The chemical problem at this site is to satisfy several kinds of surface at once. The target, a VapC family toxin of a bacterial type II toxin-antitoxin system, presents nonpolar side chains (I14, L54, I56 and F63) alongside a stretch of exposed strand backbone and a polar loop running from N16 to R19. Charges of both signs lie nearby, including R53, E57 and E70. The binder is a nanobody of 112 residues. All structures and effects on binding described here are computed predictions, and none comes from a laboratory measurement.

Target sequence: MRYLLDTHAFLWFITNDKRLSETAHRIIRDRNNEIFFSAASAWEISIKTALGRLSIEGDLEPFLVGQLVENGFLSLPVTVPHAARVFTLPDIHKDPFDRILVSQAGTENMPLITRDPMVRQYDIEAVW

Starting binder sequence: EVQLVESGGGLVQAGGSLRLSCVASGILSRLLSMAWYRQPPGNERDWVATIFRGLRDYADSVKGRFTVSRDNAKNTLYLQMNSLEPEDTATYYCWDNDRFIWGQGTLVTVSS

Structure prediction before any mutation:
Amino acid sequence: MRYLLDTHAFLWFITNDKRLSETAHRIIRDRNNEIFFSAASAWEISIKTALGRLSIEGDLEPFLVGQLVENGFLSLPVTVPHAARVFTLPDIHKDPFDRILVSQAGTENMPLITRDPMVRQYDIEAVW
Amino acid sequence: EVQLVESGGGLVQAGGSLRLSCVASGILSRLLSMAWYRQPPGNERDWVATIFRGLRDYADSVKGRFTVSRDNAKNTLYLQMNSLEPEDTATYYCWDNDRFIWGQGTLVTVSS
């Protein structure tokens, strides 16, 4: 099965944070699953780092790439269809990063791994 | 057996600073994921900060004011708290994400 990580799920998984659900943890660790990390999440993390909400010793890009390799996560680029289809989403989220992830999940037919209960209001599959 | 002991709490005026310490005894991996939580009076424990290798992540309520750090040689986790507000009043706990161990807690009281 193919799954798309939201940004918090990625951060909570790599830190082994207790806020990650047992279901999400099992899905991400299952070697039969393909786990995707969006370029949009990388961009969101970059903004958090610039704002001082998150800090990385050294450069952010090598850290993120290293975590993808270490955990066997696949990169998901943001395509023109992904970005343009955000226009078709109902006005549920205001955060552009949440909206692009929902668009990617719908476009790629991947369940989104997310704790956000508001994602259930979109016509996509969410798991937690 | 691994134990976590926090210290450095106390009474401080608003705008002040404190540094909390969490000393780990026993076997502690330098690659452990460690966190600070706080429990305001009459409330649940809220996540404050996480340190994992070179990554440090913070709750929105403490961003820019708190800094988590670690000294692996001393098996000690730190929380530097600046610009303290009355809302920061809580018992602060360190937490080991890998071993699921809480510390005993240290009380921080911020007076106006």

Residues are numbered sequentially along each chain, without an antibody numbering scheme. In the starting model, the binder's CDR2 loop runs alongside target residues R53 to E57, while CDR3 and nearby framework residues face the polar loop. Each candidate is made from the running best and compared with it.

The first candidate changes D to I at position 57, in CDR2, where the aspartate forms a salt bridge with target K48 and rests against target L54. Carrying this mutation, the binder forms a predicted interaction with the target that is stronger than that of the starting design. Isoleucine keeps the contact with L54, although the salt bridge goes and binder S33 no longer lies against target T15. A nonpolar neighbor probably suits the leucine well enough to outweigh the lost charge pair. This candidate becomes the running best.

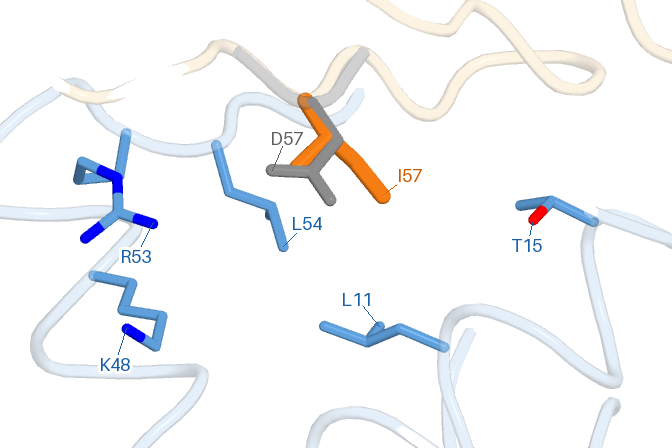
D to I at position 57 near target K48 and L54, with the old side chain in gray, the new one in orange and target residues in blue. The close-ups each come from a single predicted structure, whose polar contacts are dashed; a bond that most other predictions lack is treated as absent in the text.

The next candidate combines L to N at position 55, R to K at position 56 and N to F at position 97. Binder L55 lies against target L54, I56 and F63, binder R56 makes a backbone hydrogen bond with target S55 and a salt bridge with target E57, and binder N97, in CDR3, touches and hydrogen-bonds to target N16. With these mutations, the modelled complex seems far more loosely bound. The binder cannot be placed reliably, so its new contacts are unknown. A polar amide among nonpolar side chains is a plausible liability, but the effects cannot be separated, and none of the mutations is kept.

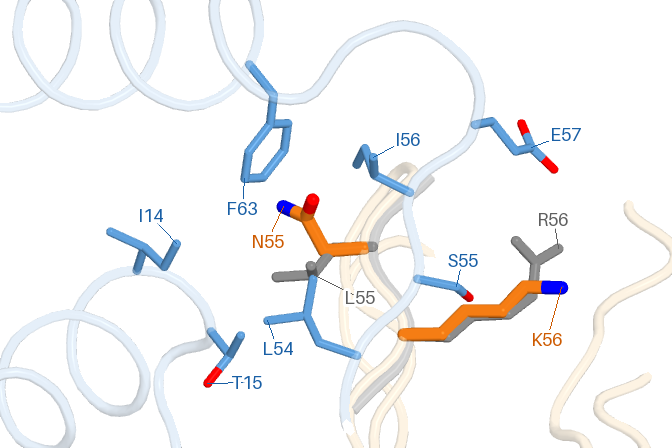
L to N at position 55 and R to K at position 56, laid onto the earlier pose near target L54, S55, I56, E57 and F63.

Another candidate changes N to G at position 97, removing the side chain that lies against target N16. This mutation in the binder is expected to lower affinity for the target sharply. The backbone hydrogen bond to N16 survives, and new hydrogen bonds join binder Y37 to target D17 and binder W95 to the N16 backbone. These apparently fail to make up for the lost side-chain contact, and glycine may also leave CDR3 too flexible. Asparagine stays.

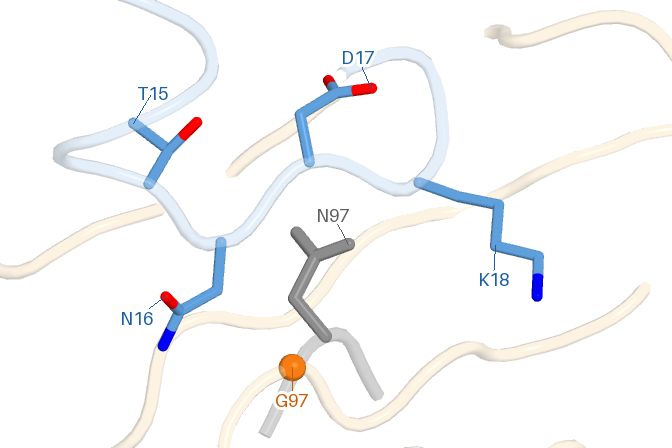
N to G at position 97, with target T15, N16, D17 and K18.

The change of R to P at position 56 replaces the residue that pairs with the backbone of target S55 and the charge of target E57. Carrying proline, the binder forms a predicted interaction that is much weaker than that of the running best. No dependable binding arrangement emerges. Proline has neither a backbone NH nor a charge, and its ring restricts the chain, so it probably disturbs the pairing with the target strand. The mutation is dropped.

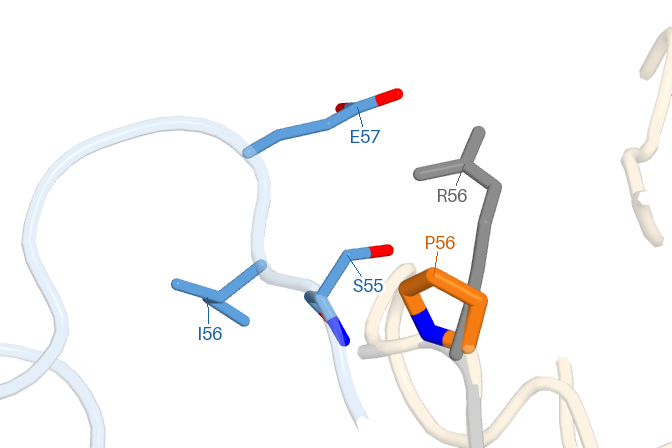
R to P at position 56, laid onto the earlier pose beside target S55, I56 and E57.

Nearby in CDR2, a candidate changes G to W at position 54, where glycine makes a backbone hydrogen bond with target E57. With tryptophan, the modelled complex seems much more loosely bound. The hydrogen bond remains and the indole lies against E57, but binder L55 loses touch with target I56. The large ring may displace its neighbor from the nonpolar patch, and it is not retained.

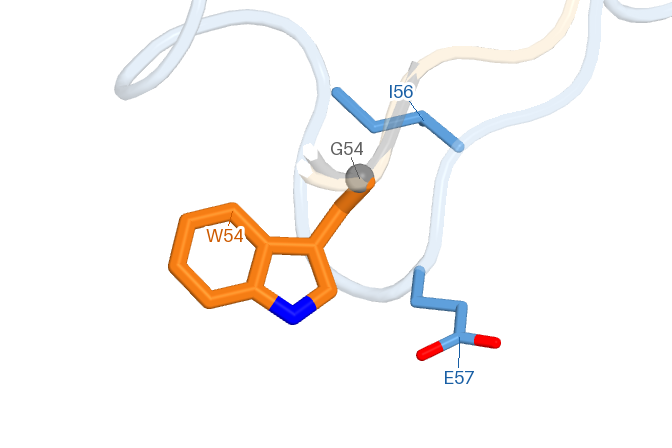
G to W at position 54, with target I56 and E57.

The following candidate joins G to Y at position 54, R to L at position 56 and N to D at position 97. The original residues contact target E57, target S55 and E57, and target N16, respectively. Together, these mutations are expected to reduce affinity greatly. The model gives no trustworthy placement of the binder. A bulky ring at 54, a lost positive charge at 56 and a new negative charge near target D17 could each contribute. The running best is unchanged.

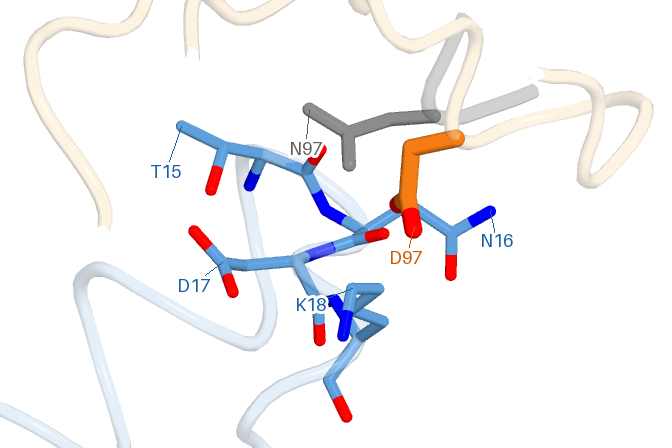
N to D at position 97, laid onto the earlier pose near target T15, N16, D17 and K18.

In CDR3, a candidate changes F to K at position 100, where the phenylalanine only grazes target N16. Carrying lysine, the binder forms a predicted interaction that is stronger than that of the running best. The lysine has no persistent contact with the target, but binder D98 gains a hydrogen bond to N16. The benefit therefore seems indirect, perhaps because replacing a little-used aromatic ring with a solvent-friendly side chain lets the loop settle differently. The mutation is carried forward.

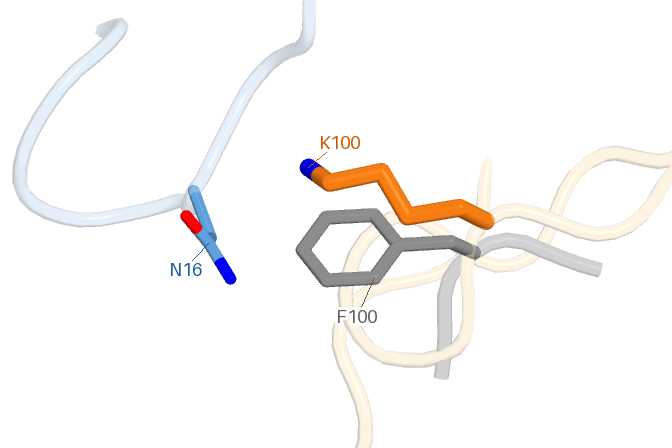
F to K at position 100, with target N16.

The next candidate combines F to L at position 52, G to K at position 54 and R to S at position 56. Binder F52 spans target I14, T15 and F63, while G54 and R56 hold the target strand as before. With these mutations, the modelled complex seems far less tightly bound. Leucine reaches only T15, lysine lies against target E57, and serine cannot make the salt bridge, although the backbone hydrogen bonds persist. Binder I57 gains contact with target L11, and binder W102 loses target K18. Reduced nonpolar coverage and the missing charge pair may both matter, and the set is discarded.

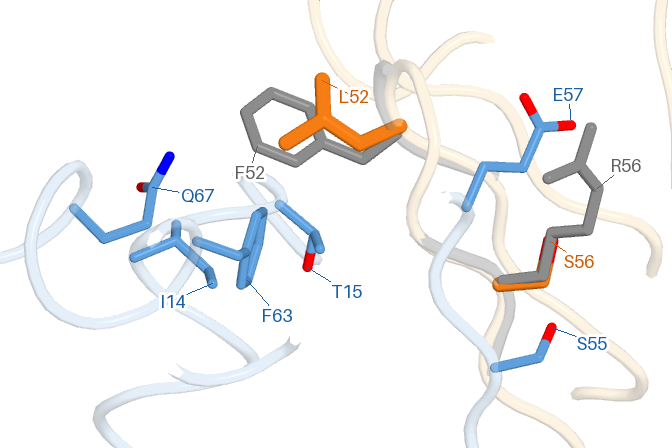
R to S at position 56 and F to L at position 52, with target I14, T15, S55, E57 and F63.

A further candidate changes N to K at position 97, where asparagine sits against target N16. This mutation is expected to lower affinity markedly. The binder's position becomes too uncertain to assign contacts. Lysine may be too long for the space or be repelled by target K18. Since glycine also fares poorly, the site seems to prefer a compact side chain to either a long one or none, and asparagine remains.

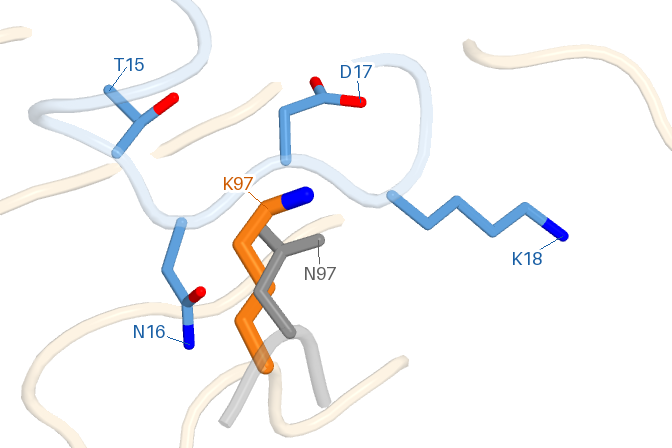
N to K at position 97, with target T15, N16, D17 and K18.

The change of F to L at position 52 also appears alone, replacing the ring that touches target I14, T15 and F63. Carrying it, the binder forms a predicted interaction far weaker than that of the running best. Only the T15 contact survives, and the salt bridges from binder R53 to target E70 and from binder R56 to target E57 both disappear. The ring probably fills a hollow and steadies the surrounding loop in a way that leucine cannot. Phenylalanine is retained.

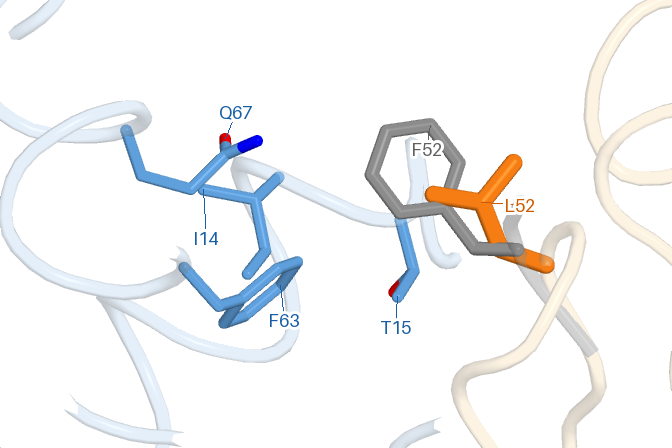
F to L at position 52, with target I14, T15, F63 and Q67.

Another candidate changes G to V at position 54, whose contact so far is the backbone hydrogen bond with target E57. With valine, the modelled complex seems more tightly bound. The hydrogen bond is preserved, and the new side chain meets target I56, E57 and F63. Valine is compact and favors extended backbone, so it likely adds to the nonpolar cluster without the disruption seen with tryptophan. This candidate becomes the running best.

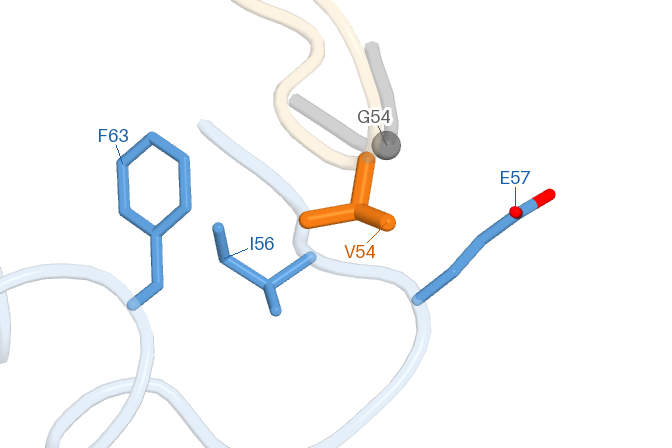
G to V at position 54, with target I56, E57 and F63.

Next door, the change of L to V at position 55 shortens the side chain that touches target L54, I56 and F63. This mutation is expected to weaken binding substantially. Valine touches the same residues, and a potentially repulsive approach of binder K63 to target R53 even disappears, so the contacts do not explain the result. The smaller side chain may simply fill the space less well. Leucine stays.

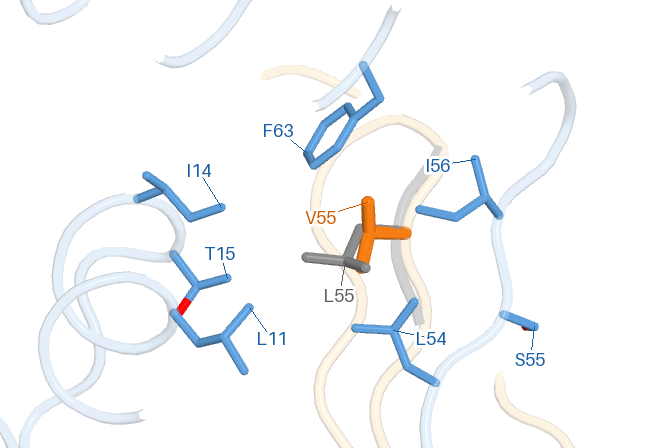
L to V at position 55, with target L54, I56 and F63.

The following candidate combines F to Y at position 52, L to Y at position 55 and Y to F at position 58. Binder F52 and L55 share target F63 and cover the nonpolar surface around it, while binder Y58 makes a backbone hydrogen bond with target R53. Carrying these mutations, the binder forms a predicted interaction much weaker than that of the running best. No reliable model of the complex results. The new tyrosines might crowd the patch or bury unsatisfied hydroxyl groups, but no individual cause can be identified, and the set is rejected.

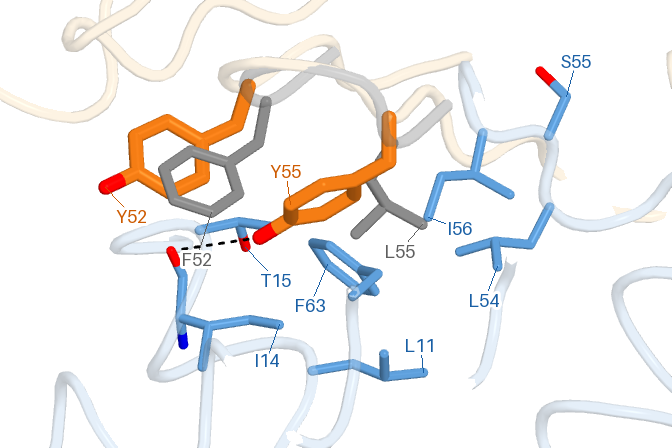
L to Y at position 55 and F to Y at position 52, with target I14, T15, L54, I56 and F63.

Another combination changes F to W at position 52, L to I at position 55 and I to L at position 57. Beforehand, binder F52 touches target I14, T15 and F63, binder L55 touches target L54, I56 and F63, and binder I57 touches target L11 and L54. With these mutations, the modelled complex seems more tightly bound. Tryptophan keeps the contacts of phenylalanine and extends to target Q67. Binder I55 retains I56 and F63, binder L57 retains L54, and binder S33 again lies against T15. The nonpolar side chains may fit better as a group, though no single mutation can be credited. All three are carried forward.

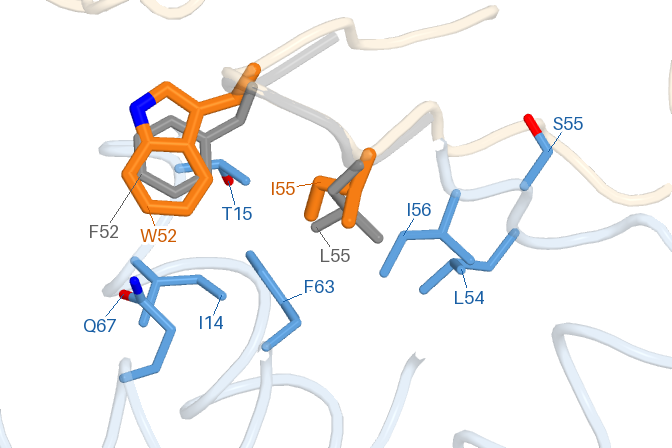
L to I at position 55 and F to W at position 52, with target I14, T15, L54, I56, F63 and Q67.

On this background, a candidate changes W to L at position 52, removing the indole that spans target I14, T15, F63 and Q67. The mutation is expected to lower affinity steeply. Leucine again reaches only T15, and binder V54 loses target I56. Binder I55 picks up target T15 and L54, and binder N97 gains a hydrogen bond to the backbone of target K18, but these evidently do not compensate. Position 52 seems to need a broad aromatic surface, and tryptophan is kept.

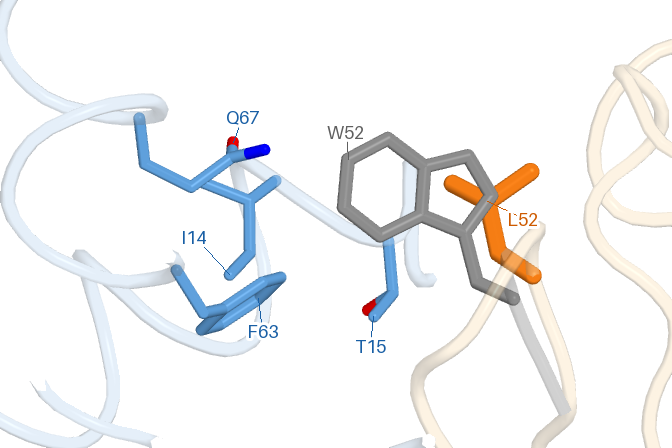
W to L at position 52, with target I14, T15, F63 and Q67.

The change of V to N at position 54 replaces a side chain that contacts target I56, E57 and F63. Carrying asparagine, the binder forms a predicted interaction far weaker than that of the running best. The residue keeps its contacts with E57 and adds a hydrogen bond to that residue's backbone, while binder N97 bonds to the backbone of target K18. However, position 54 no longer touches I56 or F63, which suggests that nonpolar contact is worth more here than extra hydrogen bonding. Valine remains.

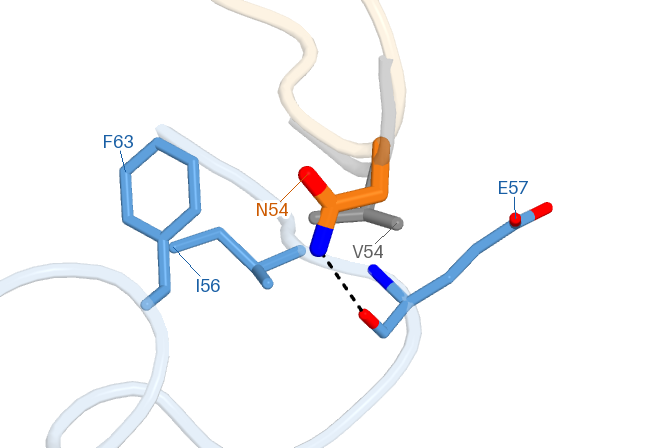
V to N at position 54, with target I56, E57 and F63.

A candidate with R to L at position 56 replaces the arginine that bonds to the backbone of target S55 and lies along target E57 in a salt bridge. With leucine, the modelled complex seems more loosely bound, though the loss is smaller than with proline. The backbone bond holds, leucine rests against S55, and binder N97 again bonds to the backbone of target K18. The lost interaction with E57 is the likely cost, with the intact backbone pairing perhaps limiting it. Arginine is retained.

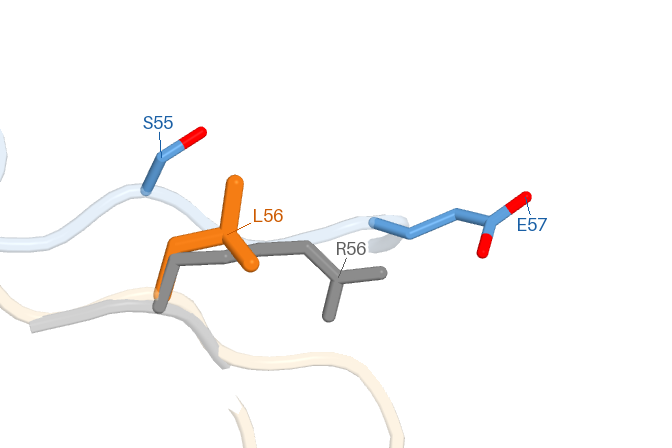
R to L at position 56, with target S55 and E57.

A further combination changes W to F at position 52, I to W at position 55 and L to Q at position 57. The existing residues cover target I14, T15, F63 and Q67, target I56 and F63, and target L54, respectively. These mutations are expected to lower affinity greatly. The binder cannot be positioned with any certainty. Phenylalanine at 52 is compatible with earlier models, so bulk at 55 or polarity at 57 seems the likelier cause, although neither is isolated. The set is not kept.

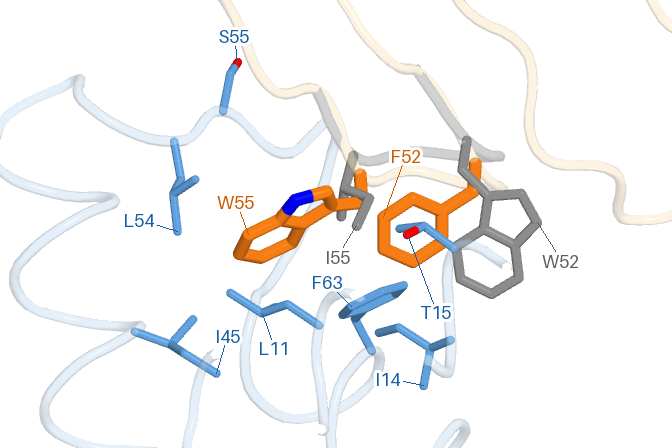
I to W at position 55 and W to F at position 52, with target I14, T15, L54 and F63.

The best design overall differs from the start by F to W at position 52, G to V at position 54, L to I at position 55, D to L at position 57 (by way of isoleucine) and F to K at position 100. It is predicted to bind far more strongly than the starting design, and its interface is modelled with confidence.

Final binder sequence: EVQLVESGGGLVQAGGSLRLSCVASGILSRLLSMAWYRQPPGNERDWVATIWRVIRLYADSVKGRFTVSRDNAKNTLYLQMNSLEPEDTATYYCWDNDRKIWGQGTLVTVSS

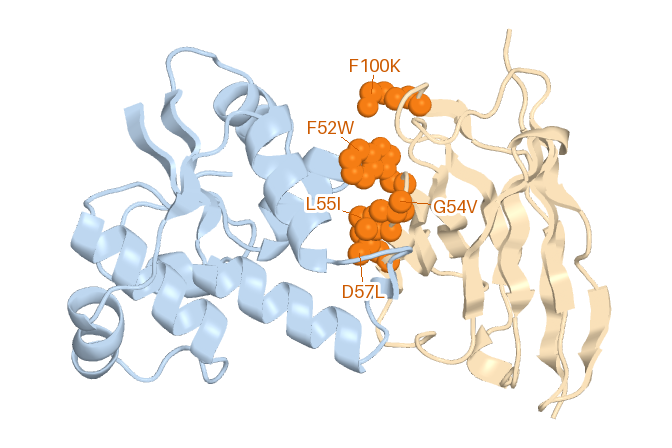
The whole final complex, with the target in pale blue, the binder in pale orange and the side chains that differ from the start as orange spheres.

For this target, the predictions favor a CDR2 that pairs with the target backbone through binder positions 54, 56 and 58 while covering the adjacent nonpolar patch. They favor tryptophan or phenylalanine at 52 against target I14, T15 and F63, a compact valine at 54, isoleucine or leucine at 55 against target I56 and F63, and an aliphatic residue at 57 against target L54. At the rim, arginine is preferred at 56 to meet target E57. Salt bridges from binder R53 to target E70 and from binder D60 to target R53 are also present, though those positions are not varied. In CDR3, the predictions favor asparagine at 97 beside target N16 and lysine over phenylalanine at 100. They disfavor leucine at 52, tryptophan or asparagine at 54, shortening 55 to valine, proline or leucine at 56, and glycine or lysine at 97. In these models, extra hydrogen bonds do not make up for the loss of a well-fitted side chain.